The target is an MBL fold metallo-hydrolase, possibly a single domain of it, with the sequence: MSHRTDSLPESMPEGVLRRAADGSHWRTAGHTATGEQLYVLDGTPIETCPVWVRERETLLVDLTGGPLTTVAEGAAA

The starting design is a helical minibinder of 79 residues: SIEEEAQRIIREAREFVEILVKKYRGDLKELRKQVKLILKLLRLRLPSEKSFQEAVREVRKVFEKYGLDFDEVYRDFLQ

Computed backbone of the complex, before any changes:
Amino acid sequence: MSHRTDSLPESMPEGVLRRAADGSHWRTAGHTATGEQLYVLDGTPIETCPVWVRERETLLVDLTGGPLTTVAEGAAA
Amino acid sequence: SIEEEAQRIIREAREFVEILVKKYRGDLKELRKQVKLILKLLRLRLPSEKSFQEAVREVRKVFEKYGLDFDEVYRDFLQ
Repeated sequence: MSHRTDSLPESMPEGVLRRAADGSHWRTAGHTATGEQLYVLDGTPIETCPVWVRERETLLVDLTGGPLTTVAEGAAA
Repeated sequence: SIEEEAQRIIREAREFVEILVKKYRGDLKELRKQVKLILKLLRLRLPSEKSFQEAVREVRKVFEKYGLDFDEVYRDFLQ
């Protein structure tokens, strides 16, 4: 079985803010059919954006030049 | 088909950029950031340089419609 916690059943809820290496900000926006996290640029009107505006994490890292980091938005304990 | 998908993406880009222009007309720095990303995504998603240039032309038309300077964004994108 797994060596860590029971599982990471979902990576993140929608709308979680992350910062890219180029300083741009992104929000989680669902998953691909294979479970890869999708994102939209922060400020994107999610309800009206085209599907292709949702970018996979791997391509987003390549596009912005490095890994994303989660930005705490006041969810501190 | 590939060509039908390309034409759909171009149409959707034009429509979405117009939404962005209307939303960010008072914040040109934010508008430029958003549109620069759209251009990057279009380059990755569209199947040919020809279709990409069609999309660029359509986005430029939206900027011109609202009296905005597209050349600055495009030059920044090309870097």

The site comprises the target's helical W52 and V53, the adjoining E55, a loop running from D42 to P50, and the strand residues W26 and L41. The binder surrounds target W52 with I9, E12 and A13 from helix 1 and I38, L41, L42 and R45 from helix 2. Helix 1 also follows the loop, while helix 2 reaches the strands.

Nothing here is measured: all structures and outcomes are computed predictions. Each variant is made from, and compared with, the best design so far, called the baseline.

I9N+L41V against the baseline gives the advantage in predicted binding to the baseline. Binder I9 rests on target W52, and binder L41 on target W52, V53 and E55. The variant cannot be placed reliably, so its contacts are unknown, but a polar asparagine and a shorter valine plausibly give the tryptophan less hydrophobic cover.

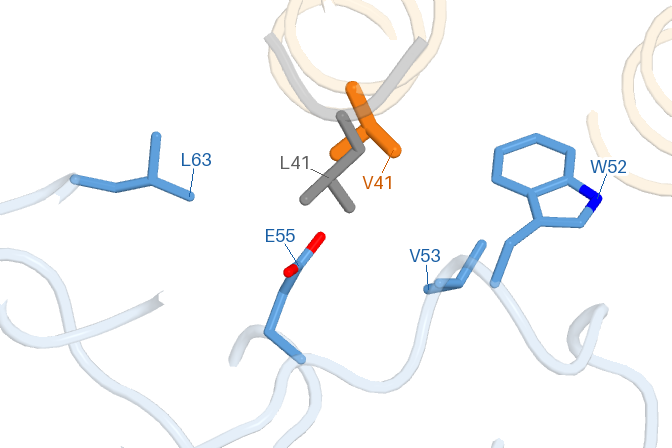
L41V near target W52, V53, E55 and L63, with the old side chain gray, the new one orange and target residues blue. In every panel, a dashed line is a polar contact in that particular model; the description keeps to bonds found in a majority of the models.

The E12K+A13E+K33D+L37R variant is predicted to be a far weaker binder than the baseline. Binder E12 originally hydrogen-bonds to target W52, A13 sits against that ring, L37 covers target W26 and L41, and K33 only grazes the latter. No dependable pose emerges. Reversing two charges and adding two more at nonpolar contacts offers several possible causes.

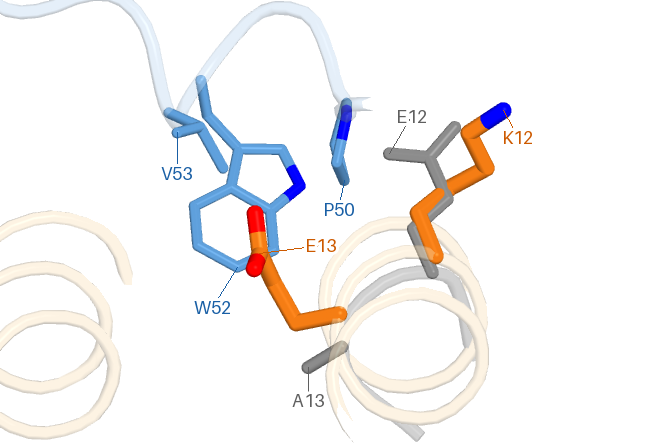
E12K+A13E, overlaid on the baseline pose, beside target P50, W52 and V53.

I9Y+F16M pushes predicted binding downward. Binder F16, in helix 1, spreads across target T44, P45, T48, C49, P50 and V53. The new arrangement is uncertain, but flexible methionine may replace that flat ring poorly, or tyrosine may crowd target W52.

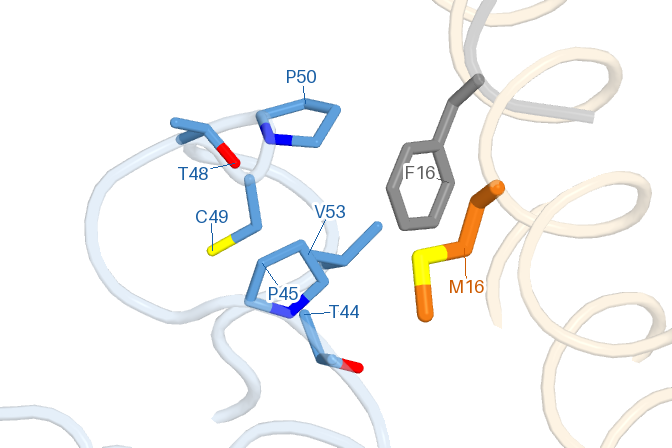
F16M with target T44, P45, T48, C49, P50 and V53.

E12W+F16Y+I19Q+R45I is expected to leave the binder holding the target less tightly. In the baseline, binder I19 touches target T48, while R45 lies on target W52, hydrogen-bonds to its backbone and forms a salt bridge with E55. With so much altered and no trustworthy pose, the loss cannot be assigned to one change.

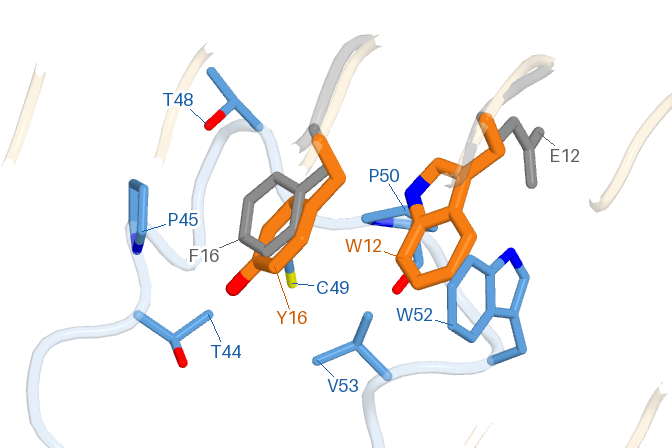
F16Y+E12W, overlaid on the baseline pose, with target residues including P45, P50 and W52.

Between E12I+F16Y and the baseline, computed binding strongly favors the baseline. The variant's contacts are unresolved. Isoleucine cannot reproduce the side-chain hydrogen bond from binder E12 to target W52, and the tyrosine hydroxyl may fit badly against the target loop.

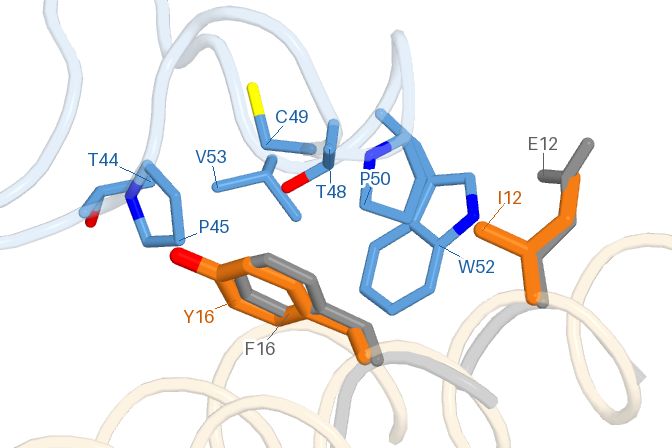
F16Y+E12I, overlaid on the baseline pose, near target T48, P50, W52 and V53.

The I19H+L42Y variant is modelled as a much weaker binder. Binder I19 and L42 provide aliphatic contacts to target T48 and W52, respectively. Rigid, more polar rings may not fit these places, although there is no reliable structure to confirm it.

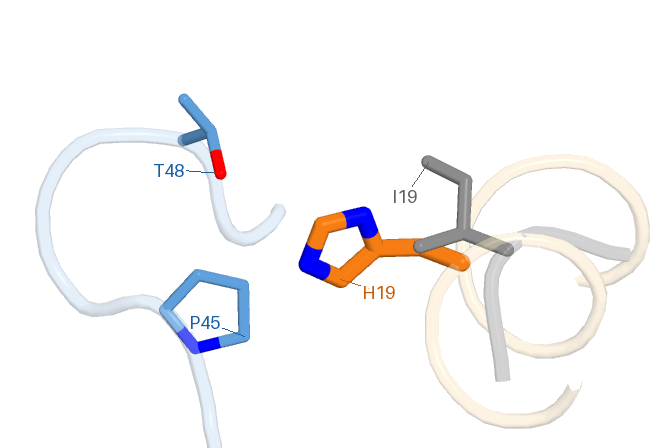
I19H beside target P45 and T48.

L37I moves predicted binding essentially nowhere, and the baseline stays. Like leucine, isoleucine at this helix 2 position contacts target W26 and L41, which suggests that the patch tolerates either branching pattern. Binder K40 gains a contact with target L63, without evident benefit.

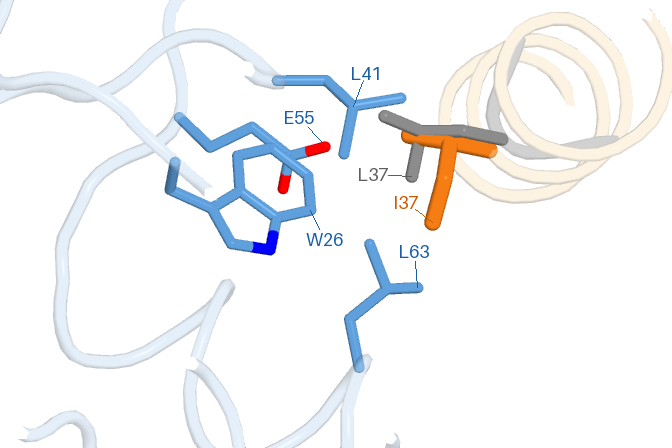
L37I with target W26, L41, E55 and L63.

Q34N is predicted to loosen the binder's hold. Binder Q34, in helix 2, leans on target L41 and hydrogen-bonds to the backbone of D42. Asparagine offers the same amide on a chain one carbon shorter, so insufficient reach is a reasonable inference, though the variant's placement is uncertain.

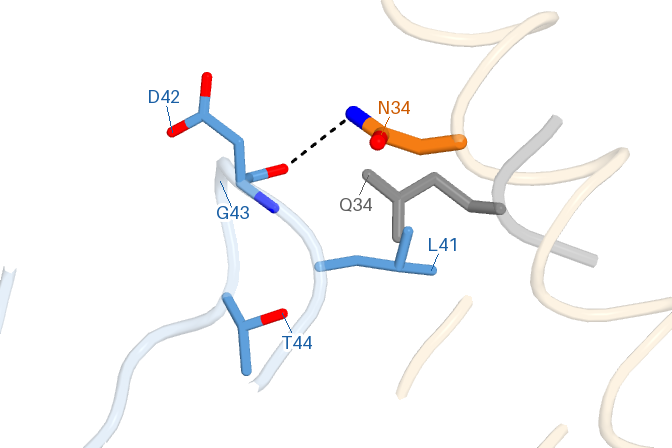
Q34N beside target L41, D42, G43 and T44.

F16W+Q34D, set against the baseline, loses in computed binding and yields no settled pose. Tryptophan may be too large for the loop surface that binder F16 occupies. Aspartate again shortens position 34, and also brings a negative charge near target D42.

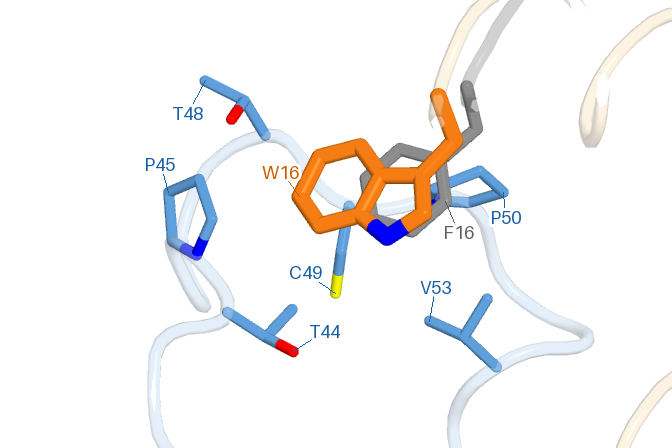
F16W with target T44, P45, T48, C49, P50 and V53.

The Y24L+R45W variant is a weaker binder than the baseline in the prediction. Leucine lacks the hydroxyl with which binder Y24 can bond to the backbone of target G43, and tryptophan cannot form arginine's salt bridge with target E55. Either change could matter, and the new contacts are too uncertain to decide.

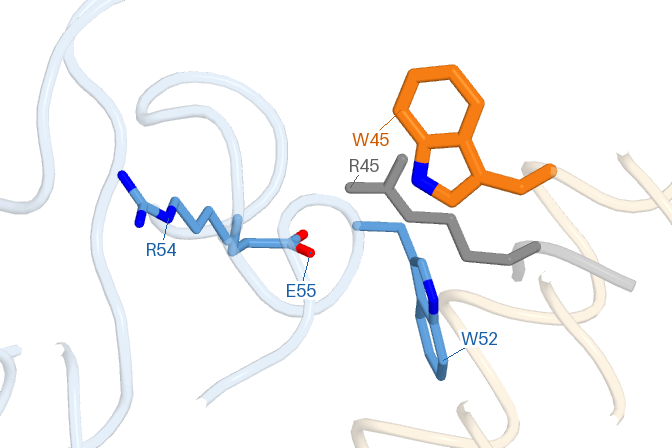
R45W near target W52, R54 and E55.

I9E+F16I+E30I+I38T lowers predicted binding. Binder I9 and I38 both flank target W52, whereas E30 scarcely reaches target D42. No pose is reliable, but more polar surroundings for the tryptophan and loss of the binder's F16 ring are both plausible costs.

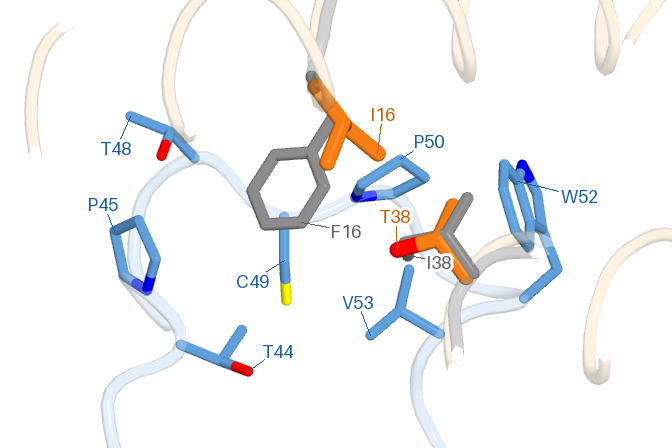
F16I+I38T, overlaid on the baseline pose, with target P45, P50, W52 and V53.

I9L+E12M is expected to leave the binder attached far less tightly. Both original residues meet target W52, and E12 also touches target P50. The new geometry is unresolved. Removing the carboxylate seems the likelier cause, although the conservative leucine change is not tested alone.

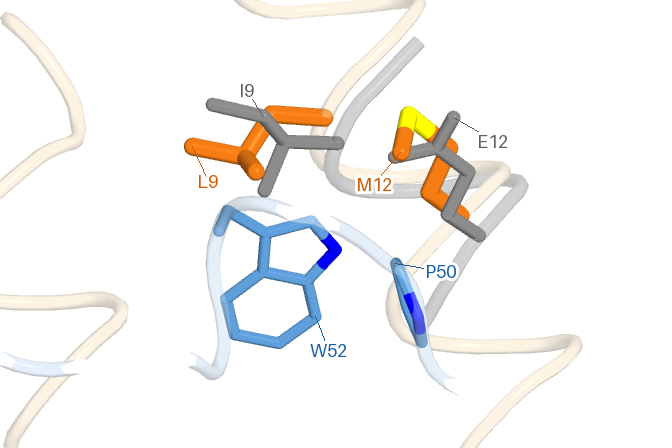
E12M+I9L beside target P50 and W52.

E12W against the baseline gives a large predicted advantage to the baseline. This single change isolates binder position 12, even without a dependable pose. Together with the earlier replacements, it suggests that glutamate's hydrogen bond to target W52 is worth more than added nonpolar surface, though crowding may also contribute here.

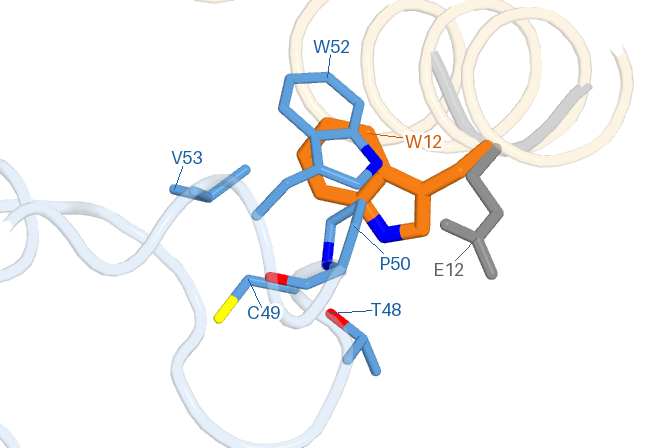
E12W, overlaid on the baseline pose, near target T48, C49, P50, W52 and V53.

The K40Q+R45F variant is predicted to be a stronger binder and becomes the baseline. Binder F45 still lies on target W52 but gives up arginine's backbone hydrogen bond and salt bridge, while position 40 has no consistent target contact before or after. Aromatic packing may compensate, but the contacts do not explain the gain.

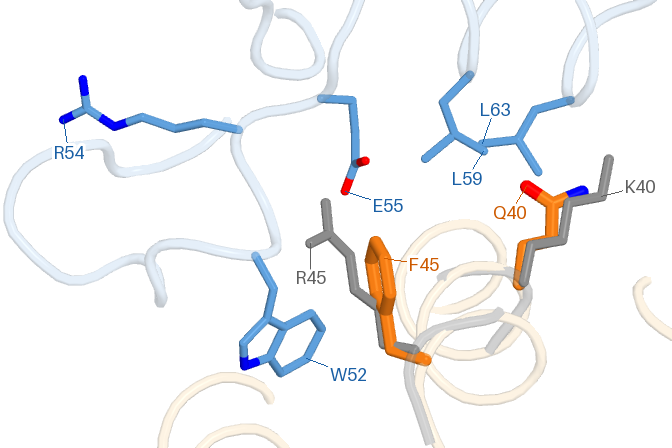
R45F+K40Q with target W52, R54, E55, L59 and L63.

F16Q+I19V+L42Y+L44M drives computed binding sharply downward. In the baseline, binder F16 and I19 cover the target loop, L42 meets target W52, and L44 meets target L59. The variant cannot be positioned with confidence. Exchanging the broad phenyl contact for a polar amide is a likely cost, inseparable from the other changes.

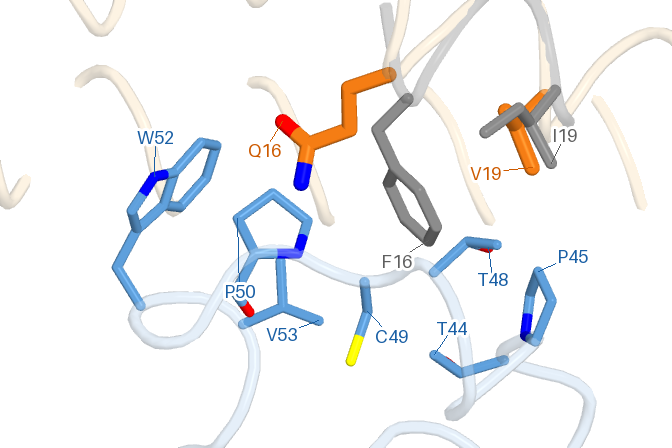
F16Q+I19V, overlaid on the baseline pose, near target P45, T48, P50 and V53.

L37W is predicted to leave the binder gripping the target far more tightly, and it is carried forward. Tryptophan keeps leucine's contacts with target W26 and L41 and extends to L60 and L63, while binder I38 gains a contact with target V53. The large indole appears to bridge the hydrophobic surfaces of the target's strands and helix, which neither leucine nor isoleucine spans.

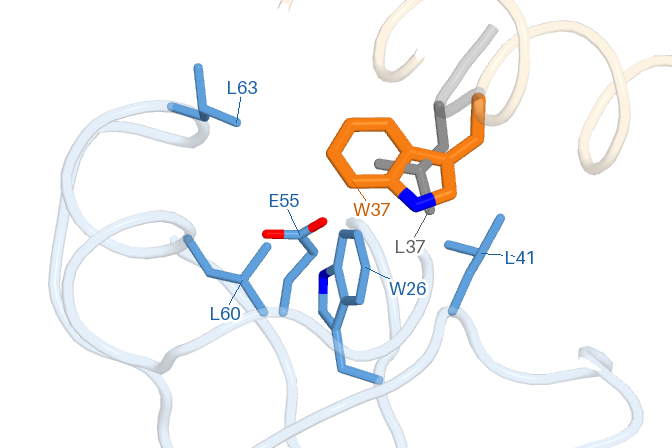
L37W among target W26, L41, E55, L60 and L63.

Between L20V+F45R+S51T+D76E and the baseline, predicted binding favors the variant, which is kept. The restored binder R45 stays against target W52, hydrogen-bonds to the backbones of W52 and R54, and replaces phenylalanine's packing on E55 with a salt bridge. Binder V20 retains leucine's contact with target P45, and positions 51 and 76, in helices 3 and 4, have no persistent target contact.

Other contacts shift as well. Binder I19 gains target P45, Y24 settles against target G43, and K23 trades its P45 contact for a hydrogen bond to the G43 backbone. Binder K33 and I38 lose target L41 and V53, respectively. Arginine's polar bonds may help, but both its removal and its return accompany improvements, always alongside other changes, so its own effect is unresolved.

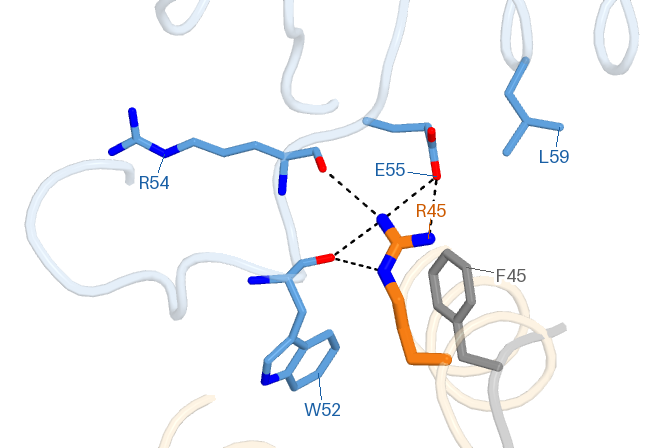
F45R beside target W52, R54, E55 and L59.

This last variant is the best overall, differs from the start by L20V+L37W+K40Q+S51T+D76E, and is predicted to bind far better than the starting design, through a confidently modelled interface: SIEEEAQRIIREAREFVEIVVKKYRGDLKELRKQVKWILQLLRLRLPSEKTFQEAVREVRKVFEKYGLDFDEVYREFLQ

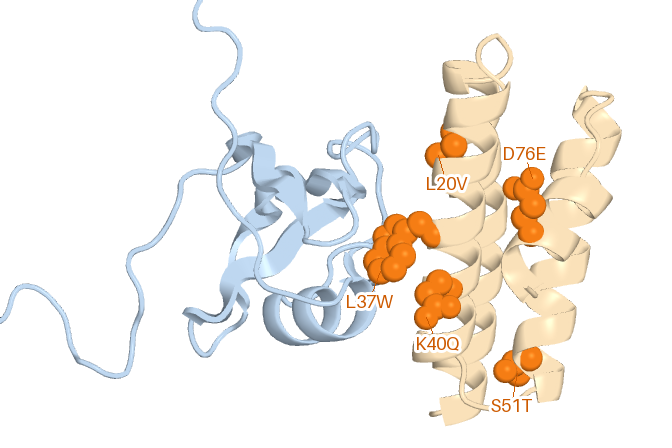
The final complex, with the target pale blue, the binder pale orange and side chains that differ from the start as orange spheres.

The predictions favor a binder that encloses target W52, follows the neighboring loop and covers the hydrophobic patch of W26, L41, L60 and L63. Tryptophan at binder position 37 serves that patch and is the only gain traced to a single change. Around target W52, they favor nonpolar binder residues at 9, 13, 41 and 42, with glutamate at 12 as a hydrogen-bond partner. Position 45 accommodates arginine or phenylalanine, both of which lie against that tryptophan.

Along the loop, the favored binder has phenylalanine at 16, aliphatic residues at 19 and 20, and K23, Y24 and Q34 reaching the target backbone. The clearest things to avoid are replacing binder E12 and shortening Q34. On the weaker evidence of combined changes, the predictions also disfavor substituting binder F16 or introducing polar and charged groups into the nonpolar lining around target W52.